# Shaping a nanobody against a cupin

The target is a cupin from Halorubrum distributum, possibly a single domain of the full protein. The binding site is a patch of strands and loops where acidic side chains surround exposed isoleucines.

Target sequence: MDVIRIDEISEENRGEYSIKRLFTEQLEHDVENVGFYRTLIPEGNKVAKHHHENLDEVLYFLTDGIVETDEEIIEFNTGDSMVLKKGDNHEIRAENGEVRLIAVKLPNHKEDKTMASS

Starting nanobody (VHH): QVQLVESGGGPVEAGGSLRLSCAASGRGVGIHAMAWFRQAPGKEREFLSVLGGSGRLLSIADSVKGRFTMSRDPAKITVYLQMNGLKPEDTAVYYCAASRTGRIRKGGPDGEYVDWGQGTQVTVSS

Structure prediction before any mutation:
Amino acid sequence: MDVIRIDEISEENRGEYSIKRLFTEQLEHDVENVGFYRTLIPEGNKVAKHHHENLDEVLYFLTDGIVETDEEIIEFNTGDSMVLKKGDNHEIRAENGEVRLIAVKLPNHKEDKTMASS
Amino acid sequence: QVQLVESGGGPVEAGGSLRLSCAASGRGVGIHAMAWFRQAPGKEREFLSVLGGSGRLLSIADSVKGRFTMSRDPAKITVYLQMNGLKPEDTAVYYCAASRTGRIRKGGPDGEYVDWGQGTQVTVSS
């Protein structure tokens, strides 16, 4: 899994606009479609710890939030990204306010969710 | 890099309370995630609690939830661990740690971006 801090990425000026190249990722699965979701987690709630077996996933934080993995506790700020590969257990918590994020599933397998103990 | 000095350890009777302090200094100290760990004799280092750079609680271990409270002073140079209802099994060396990346490994520090204190001994007598 990878963590991308938006504040560590330089702006690239293109004249009338600028871009940040947040990441480029080699995917582990053949991608015939994409799932693009906005996740909303009310304050005090969580997305329970789980992983995916047959997709890669990108999280893009629209708010601050907390992700706990098997080995780490990670603070996220607005604009930060996370790249999740096969078997990467993650729990997303709204400990200090509502959390909103974009989840991108590559490919979209709606039932590919394996729950893990916390 | 951040320099960390723990204090406030010592002997205490079971059921008692202690407040540990971790004084932090160095570049960027106010923005680091700060954590408490402990290591009892013959055991692996155990994660206890972590605050984010903003002073918000990110996680606390189930083994101490409800008894231990982590906080940070308004100047963000000192973090505290308030320990209540102490038990003999809480006897350990207590360490604080600082993360420049906002990431804390639960099994202990890893990589050049996590700084550790020297530790402070807590001894809980029955």
């Amino acid at each position: 899994m990878d963590v991308i801090r938006i504040d560590e990425i330089s702006e690239e000026n293109r004249g009338e606009y600028s871009i940040k190249r947040l990441f480029t990722e080699q995917l582990e699965h053949d991608v015939e479609n994409v799932g693009f979701y906005r996740t909303l987690i009310p304050e005090g709630n969580k997305v329970a710890k789980h992983h995916h077996e047959n997709l890669d996933e990108v999280l893009y934080f629209l708010t601050d939030g907390i992700v706990e993995t098997d080995e780490e506790i990670i603070e996220f700020n607005t604009g930060d990204s996370m790249v999740l590969k096969k078997g990467d257990n993650h729990e997303i918590r709204a400990e200090n306010g509502e959390v909103r994020l974009i989840a991108v599933k590559l490919p979209n397998h709606k039932e590919d969710k394996t729950m893990a103990s916390s | 890099q951040v320099q960390l000095v723990e204090s406030g350890g010592g002997p205490v009777e079971a059921g008692g309370s202690l407040r540990l302090s971790c004084a932090a200094s160095g570049r960027g100290v106010g923005i680091h995630a700060m954590a408490w760990f402990r290591q009892a004799p013959g055991k692996e280092r155990e994660f206890l609690s972590v605050l984010g750079g903003s002073g918000r609680l990110l996680s606390i271990a189930d083994s101490v939830k409800g008894r231990f409270t982590m906080s940070r002073d308004p100047a963000k140079i000192t973090v505290y661990l308030q320990m209540n209802g102490l038990k003999p099994e809480d006897t350990a060396v207590y360490y604080c740690a600082a993360s420049r990346t906002g990431r804390i490994r639960k099994g202990g520090p890893d990589g050049e971006y996590v700084d550790w204190g020297q530790g402070t001994q807590v001894t809980v007598s029955s």

None of these binders has been made or assayed, so all structures and binding effects are predictions. Numbering runs sequentially along each chain, without an antibody scheme.

Initially, the binder's CDR2 lies against target I66, E75 and N96, while CDR3 forms backbone hydrogen bonds with target E71, I73 and E75. Each step makes replacements in the incumbent, the best design so far.

## CDR2 and the CDR3 backbone pairing

Q: What does S59->P + R105->Y do to the starting design?

A: It is predicted to destabilize the complex severely. Binder S59 originally rests against target I73, and binder R105 forms a salt bridge with target E71. The variant has no reliable pose, and neither replacement can be blamed alone.

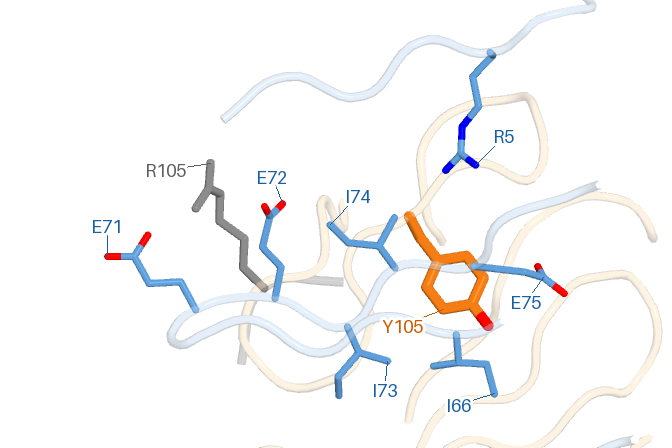
R105->Y is overlaid on the earlier pose near target E71 and E72, with the old side chain gray, the new orange and target residues blue. Each close-up shows one of several predicted models, with close polar atoms joined by dashes; only those that persist from model to model count as bonds in the text.

Q: How does R56->A, in CDR2, fare?

A: It is predicted to boost binding greatly and becomes the incumbent. Arginine's salt bridge to target D64 disappears, and alanine only grazes the surface. However, binder S54 gains backbone hydrogen bonds to target E75 and N96, and binder L58 shifts its packing from target E75 to I73. The smaller side chain probably lets the loop settle better.

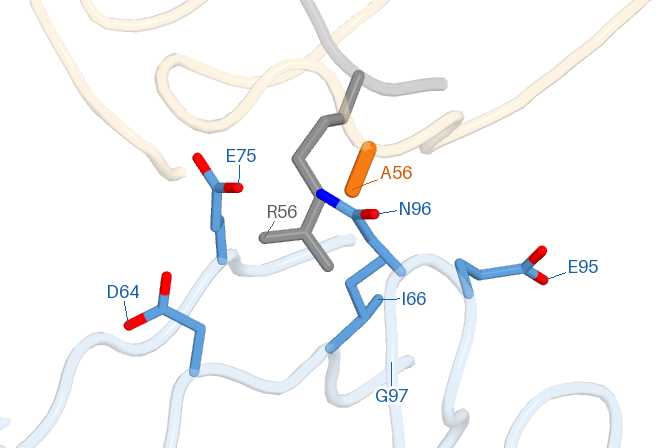
R56->A is shown with target D64, E75 and N96.

Q: What follows from S54->Y + I104->Y?

A: The pair is predicted to be very damaging. Binder S54 hydrogen-bonds to target E75 and N96, and binder I104 pairs with the backbone of target I73. With the tyrosines no dependable pose emerges, perhaps because a ring crowds one of these close contacts.

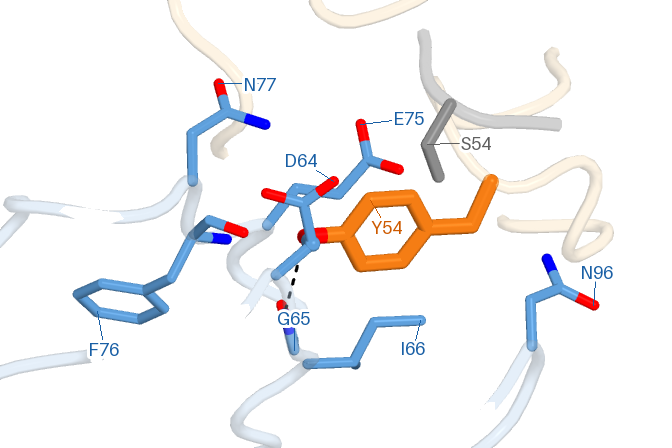
S54->Y appears near target E75 and N96.

Q: What about G102->E + I104->E?

A: Binding is predicted to diminish sharply. The original residues pair with the backbone of target E75 and I73, whereas the variant cannot be placed with confidence. Repulsion from the acidic site is a plausible cause.

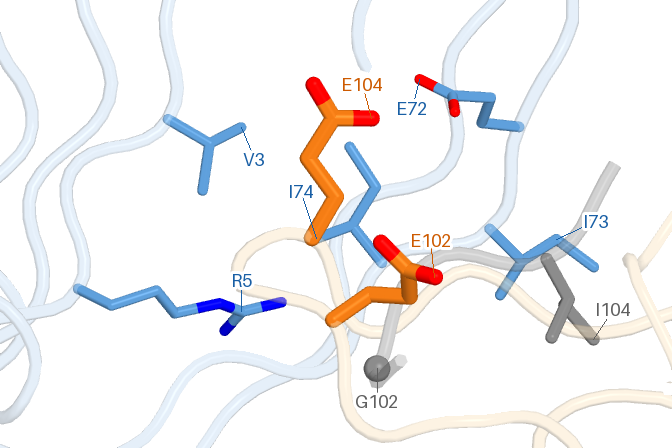
G102->E + I104->E is laid onto the earlier pose beside target R5, I73 and I74.

## Side chains along CDR2 and CDR3

Q: How does the complex respond to L57->Y + R103->M?

A: Strong destabilization is predicted. Binder position 57 stays at the fringe of the interface. Methionine at 103 keeps arginine's packing against target V3 and I74 but loses the salt bridge to target E72, suggesting that charge matters here.

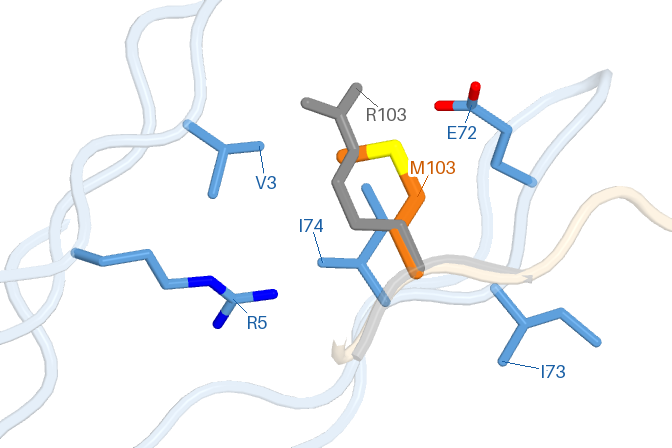
R103->M is drawn with target V3, E72 and I74.

Q: What happens with G52->K + L58->E + R105->H + K106->H?

A: The set is predicted to be highly damaging, leaving no trustworthy pose. In the incumbent, L58 lies against target I66 and I73, and binder K106 forms a salt bridge with target E68. Putting an acid against isoleucines, or exchanging lysine for mostly neutral histidine, could each be costly.

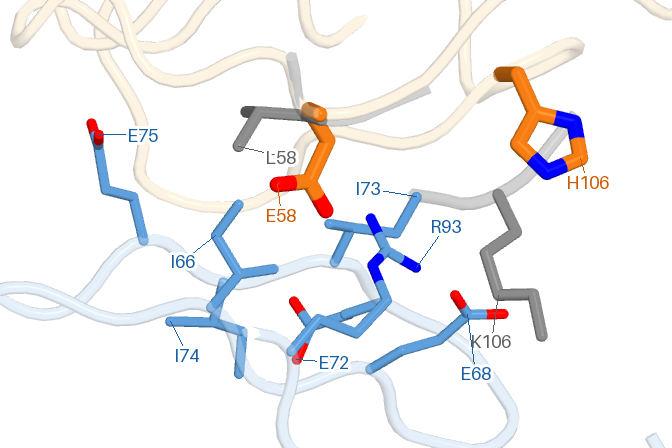
L58->E + K106->H is superimposed on the earlier pose near target I66, E68 and I73.

Q: And G52->A + R103->Y + I104->V + R105->Q?

A: These are predicted to diminish binding greatly, with no clear placement on the target. Binder G52 and R105 make only glancing contact beforehand, so losing the bridge from binder R103 to target E72 is a suspect, though this step cannot isolate it.

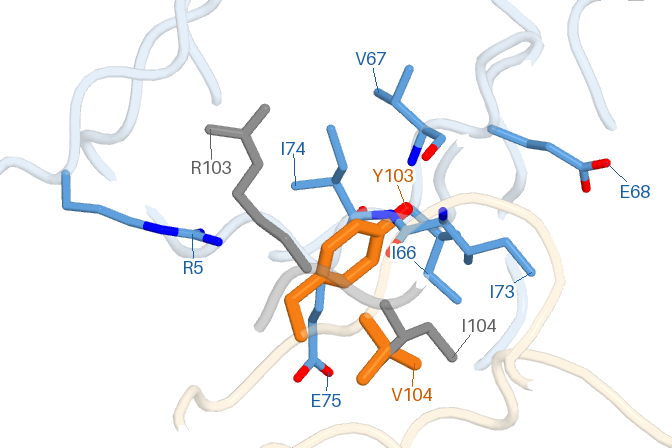
R103->Y + I104->V is overlaid on the earlier pose by target I73 and I74.

Q: What comes of G52->L + R103->L?

A: The combination is predicted to destabilize the complex heavily, and its pose is uncertain. Leucine at 103 cannot pair with the charge of target E72, and leucine at 52 adds bulk where glycine just brushes target E75. Either may contribute.

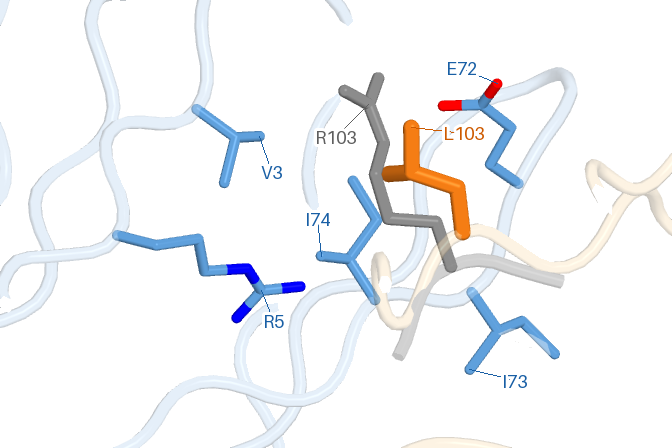
R103->L is shown beside target V3, E72 and I74.

Q: How does CDR2 take G53->T + G55->P?

A: This is predicted to be severely damaging. The backbone of binder G53 hydrogen-bonds to target E75, while binder G55 skims target N96. The variant finds no convincing pose, possibly because the turn needs backbone angles that glycine adopts most easily.

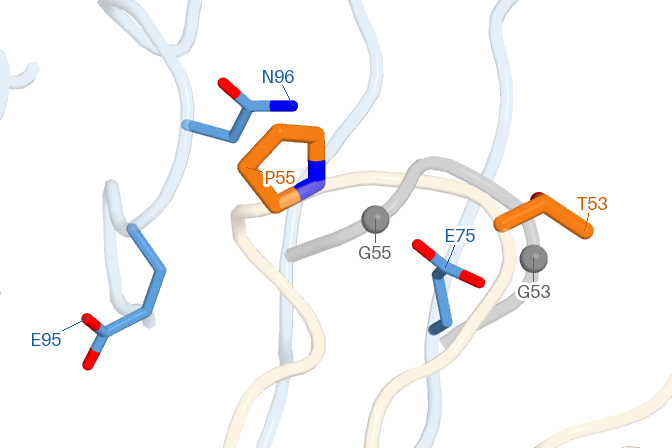
G53->T + G55->P is laid onto the earlier pose with target E75, E95 and N96.

Q: What does R103->Y do alone?

A: It is predicted to diminish binding drastically, and no reliable pose remains. Arginine offers both a hydrocarbon stem for target V3 and I74 and a positive tip for target E72, a combination that tyrosine apparently cannot replace.

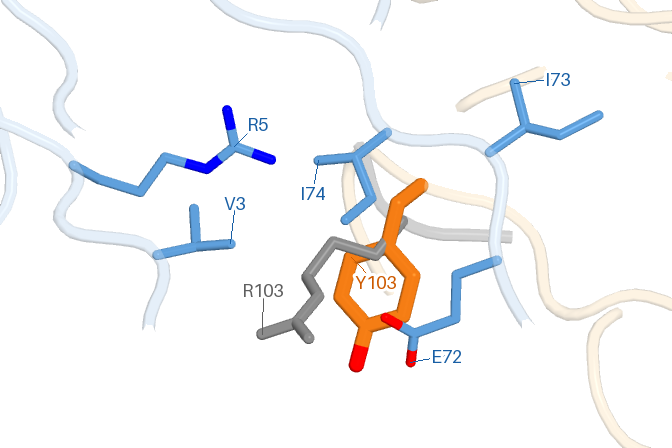
R103->Y appears with target V3, E72 and I74.

## CDR1 and the rim of the site

Q: What is the effect of H32->K + D110->E?

A: The pair is predicted to be advantageous, and both replacements enter the incumbent. Binder H32 hardly reaches target E75, whereas lysine forms a salt bridge with D7 in a target helix. Binder position 110 has no steady contact either way, making the bridge the likelier, though unproven, cause. Elsewhere, binder K106 gains packing against target D70, and binder S54 loses its backbone bond to target E75.

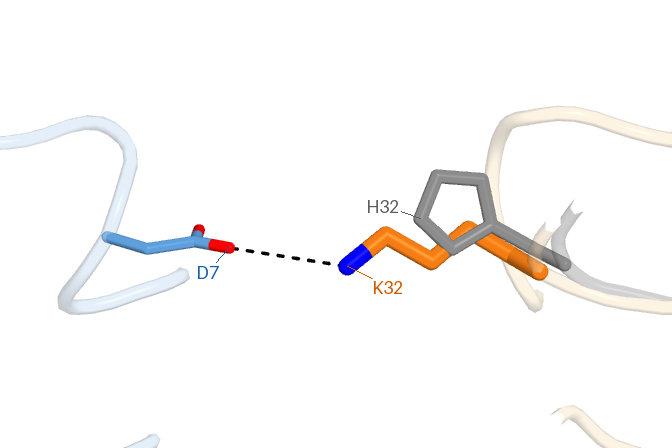
H32->K is drawn with target D7.

## CDR3 and its surroundings

Q: How does I104->N fare?

A: It is predicted to destabilize the complex. Asparagine keeps the backbone pairing with target I73 and even adds a hydrogen bond to that backbone. The contacts do not explain the loss, although the loop may prefer a hydrophobic residue here.

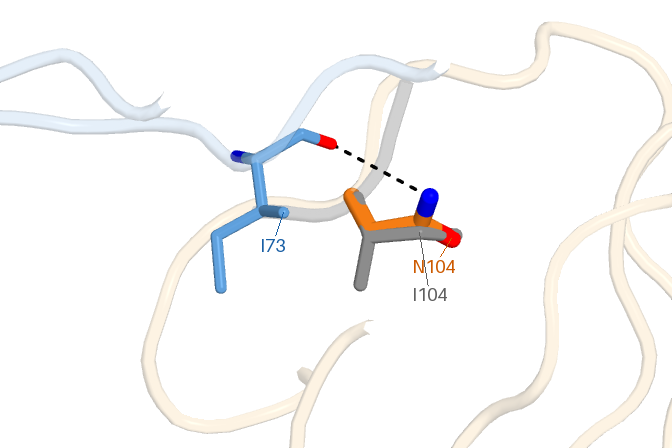
I104->N is shown beside target I73.

Q: What about R105->K?

A: It is predicted to be tolerated, with essentially no change, so the incumbent stays. Both side chains only brush target E71 and E72. Binder K106 loses its packing against target I73 without evident cost.

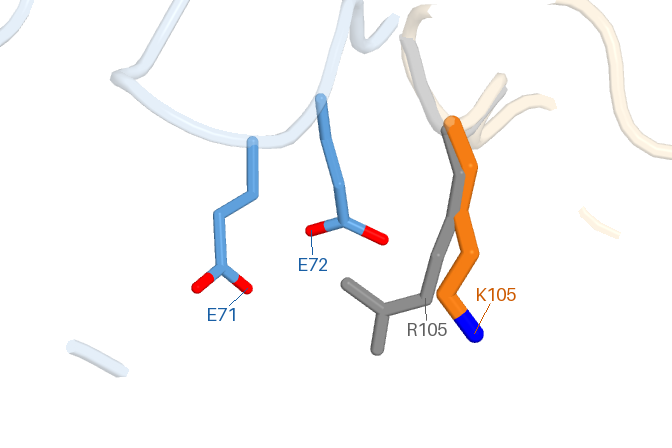
R105->K appears near target E71 and E72.

Q: What results from I104->L + G107->D + G108->Q + E112->Q?

A: Together they are predicted to stabilize the complex, and all are carried forward. Leucine preserves the backbone pairing with target I73, while the other positions have no steady target contact before or after. Binder K106 trades packing against target D70 for E72, and binder T101 loses its backbone bond to target R5. These shifts do not clearly explain the gain or single out any replacement.

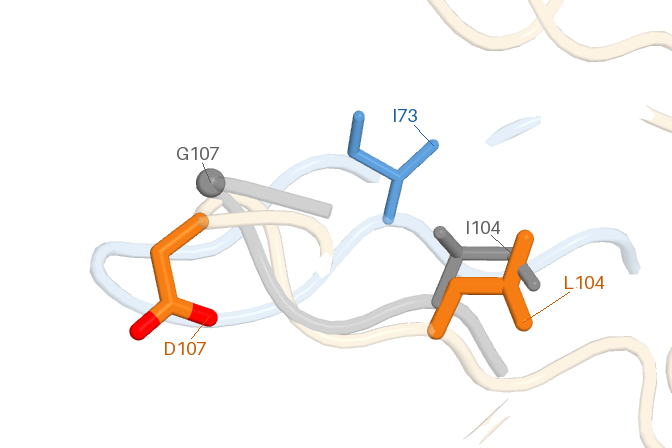
I104->L + G107->D is drawn with target I73.

Q: How does the incumbent respond to A56->R + G102->R?

A: Binding is predicted to diminish. Binder R102 retains the backbone bond to target E75 and adds a salt bridge to target D7 and a hydrogen bond to N77, but it also approaches the target's positive R5. Binder R56 contacts target D64, I66 and N96, while binder S54 loses its bond to N96. Charge repulsion or renewed crowding of CDR2 may outweigh the additions.

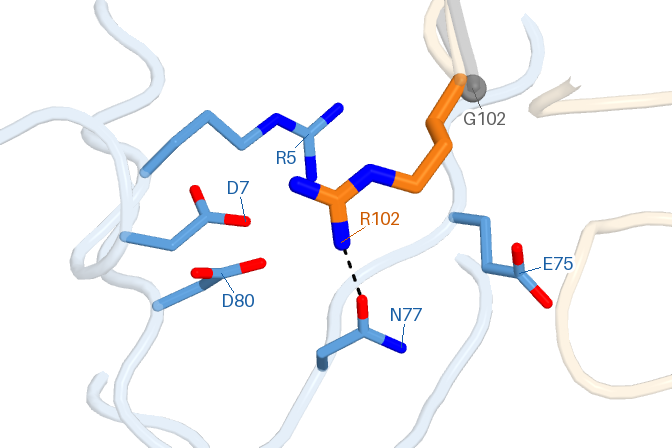
G102->R is shown among target R5, D7, E75 and N77.

Q: What does R103->Y do in the current incumbent?

A: It is predicted to be damaging, though less so than before. This time the pose holds, with tyrosine against target V3 and I74. The salt bridge and packing with target E72 are gone, again pointing to a need for positive charge.

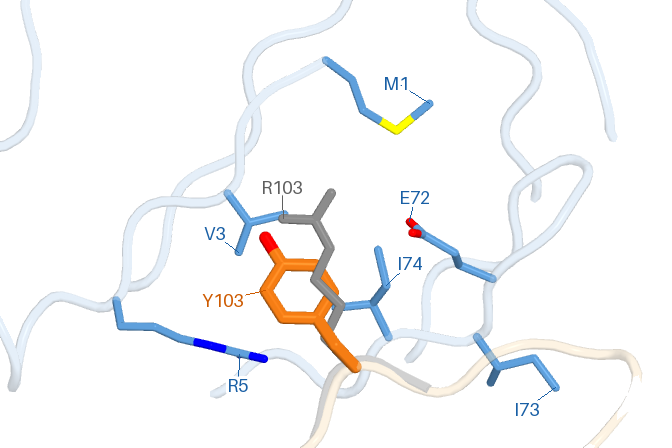
R103->Y is pictured with target V3, E72 and I74.

Q: And R105->L?

A: Leucine is predicted to be tolerated, with no real difference, and the incumbent keeps arginine. Either residue scarcely meets target E71 and E72, so charge seems dispensable at this position.

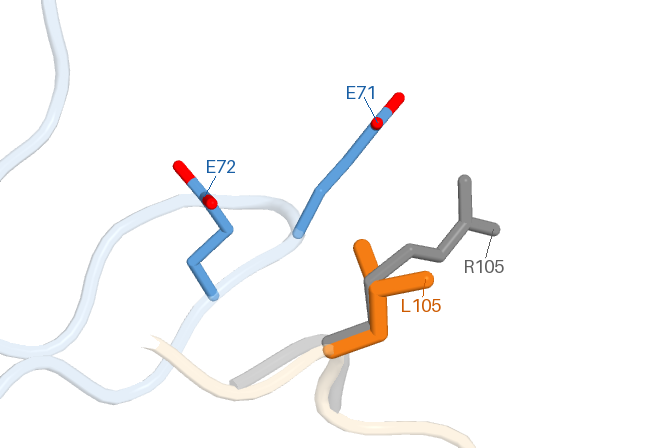
R105->L appears beside target E71 and E72.

## The whole interface

The best design carries H32->K + R56->A + I104->L + G107->D + G108->Q + D110->E + E112->Q. Together these are predicted to boost binding greatly over the start, with a confidently modelled interface.

Final sequence: QVQLVESGGGPVEAGGSLRLSCAASGRGVGIKAMAWFRQAPGKEREFLSVLGGSGALLSIADSVKGRFTMSRDPAKITVYLQMNGLKPEDTAVYYCAASRTGRLRKDQPEGQYVDWGQGTQVTVSS

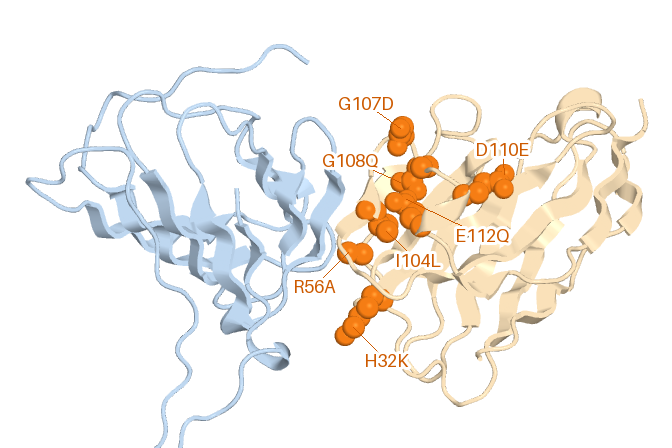
The final complex shows the target in pale blue and the binder in pale orange, with side chains that differ from the start as orange spheres.

The predictions favor a CDR3 whose backbone at G102, L104 and K106 pairs with target E75, I73 and E71. Positive charge appears useful where it has a definite partner: binder R103 with target E72, binder K106 with target E68, and perhaps binder K32 with target D7, although that bridge is not among the final design's main contacts. Binder position 104 suits leucine or isoleucine, while 105 accepts arginine, lysine or leucine.

In CDR2, the models favor small residues: glycines in the turn, S54 for hydrogen bonds to target E75 and N96, and alanine at 56. Hydrophobic binder L58 covers target I66 and I73. The predictions argue against arginine at 56, neutral residues at 103 and asparagine at 104. With less certainty, because those replacements come in groups, they also discourage a bulky or rigid CDR2 turn and acids at binder positions 58, 102 and 104.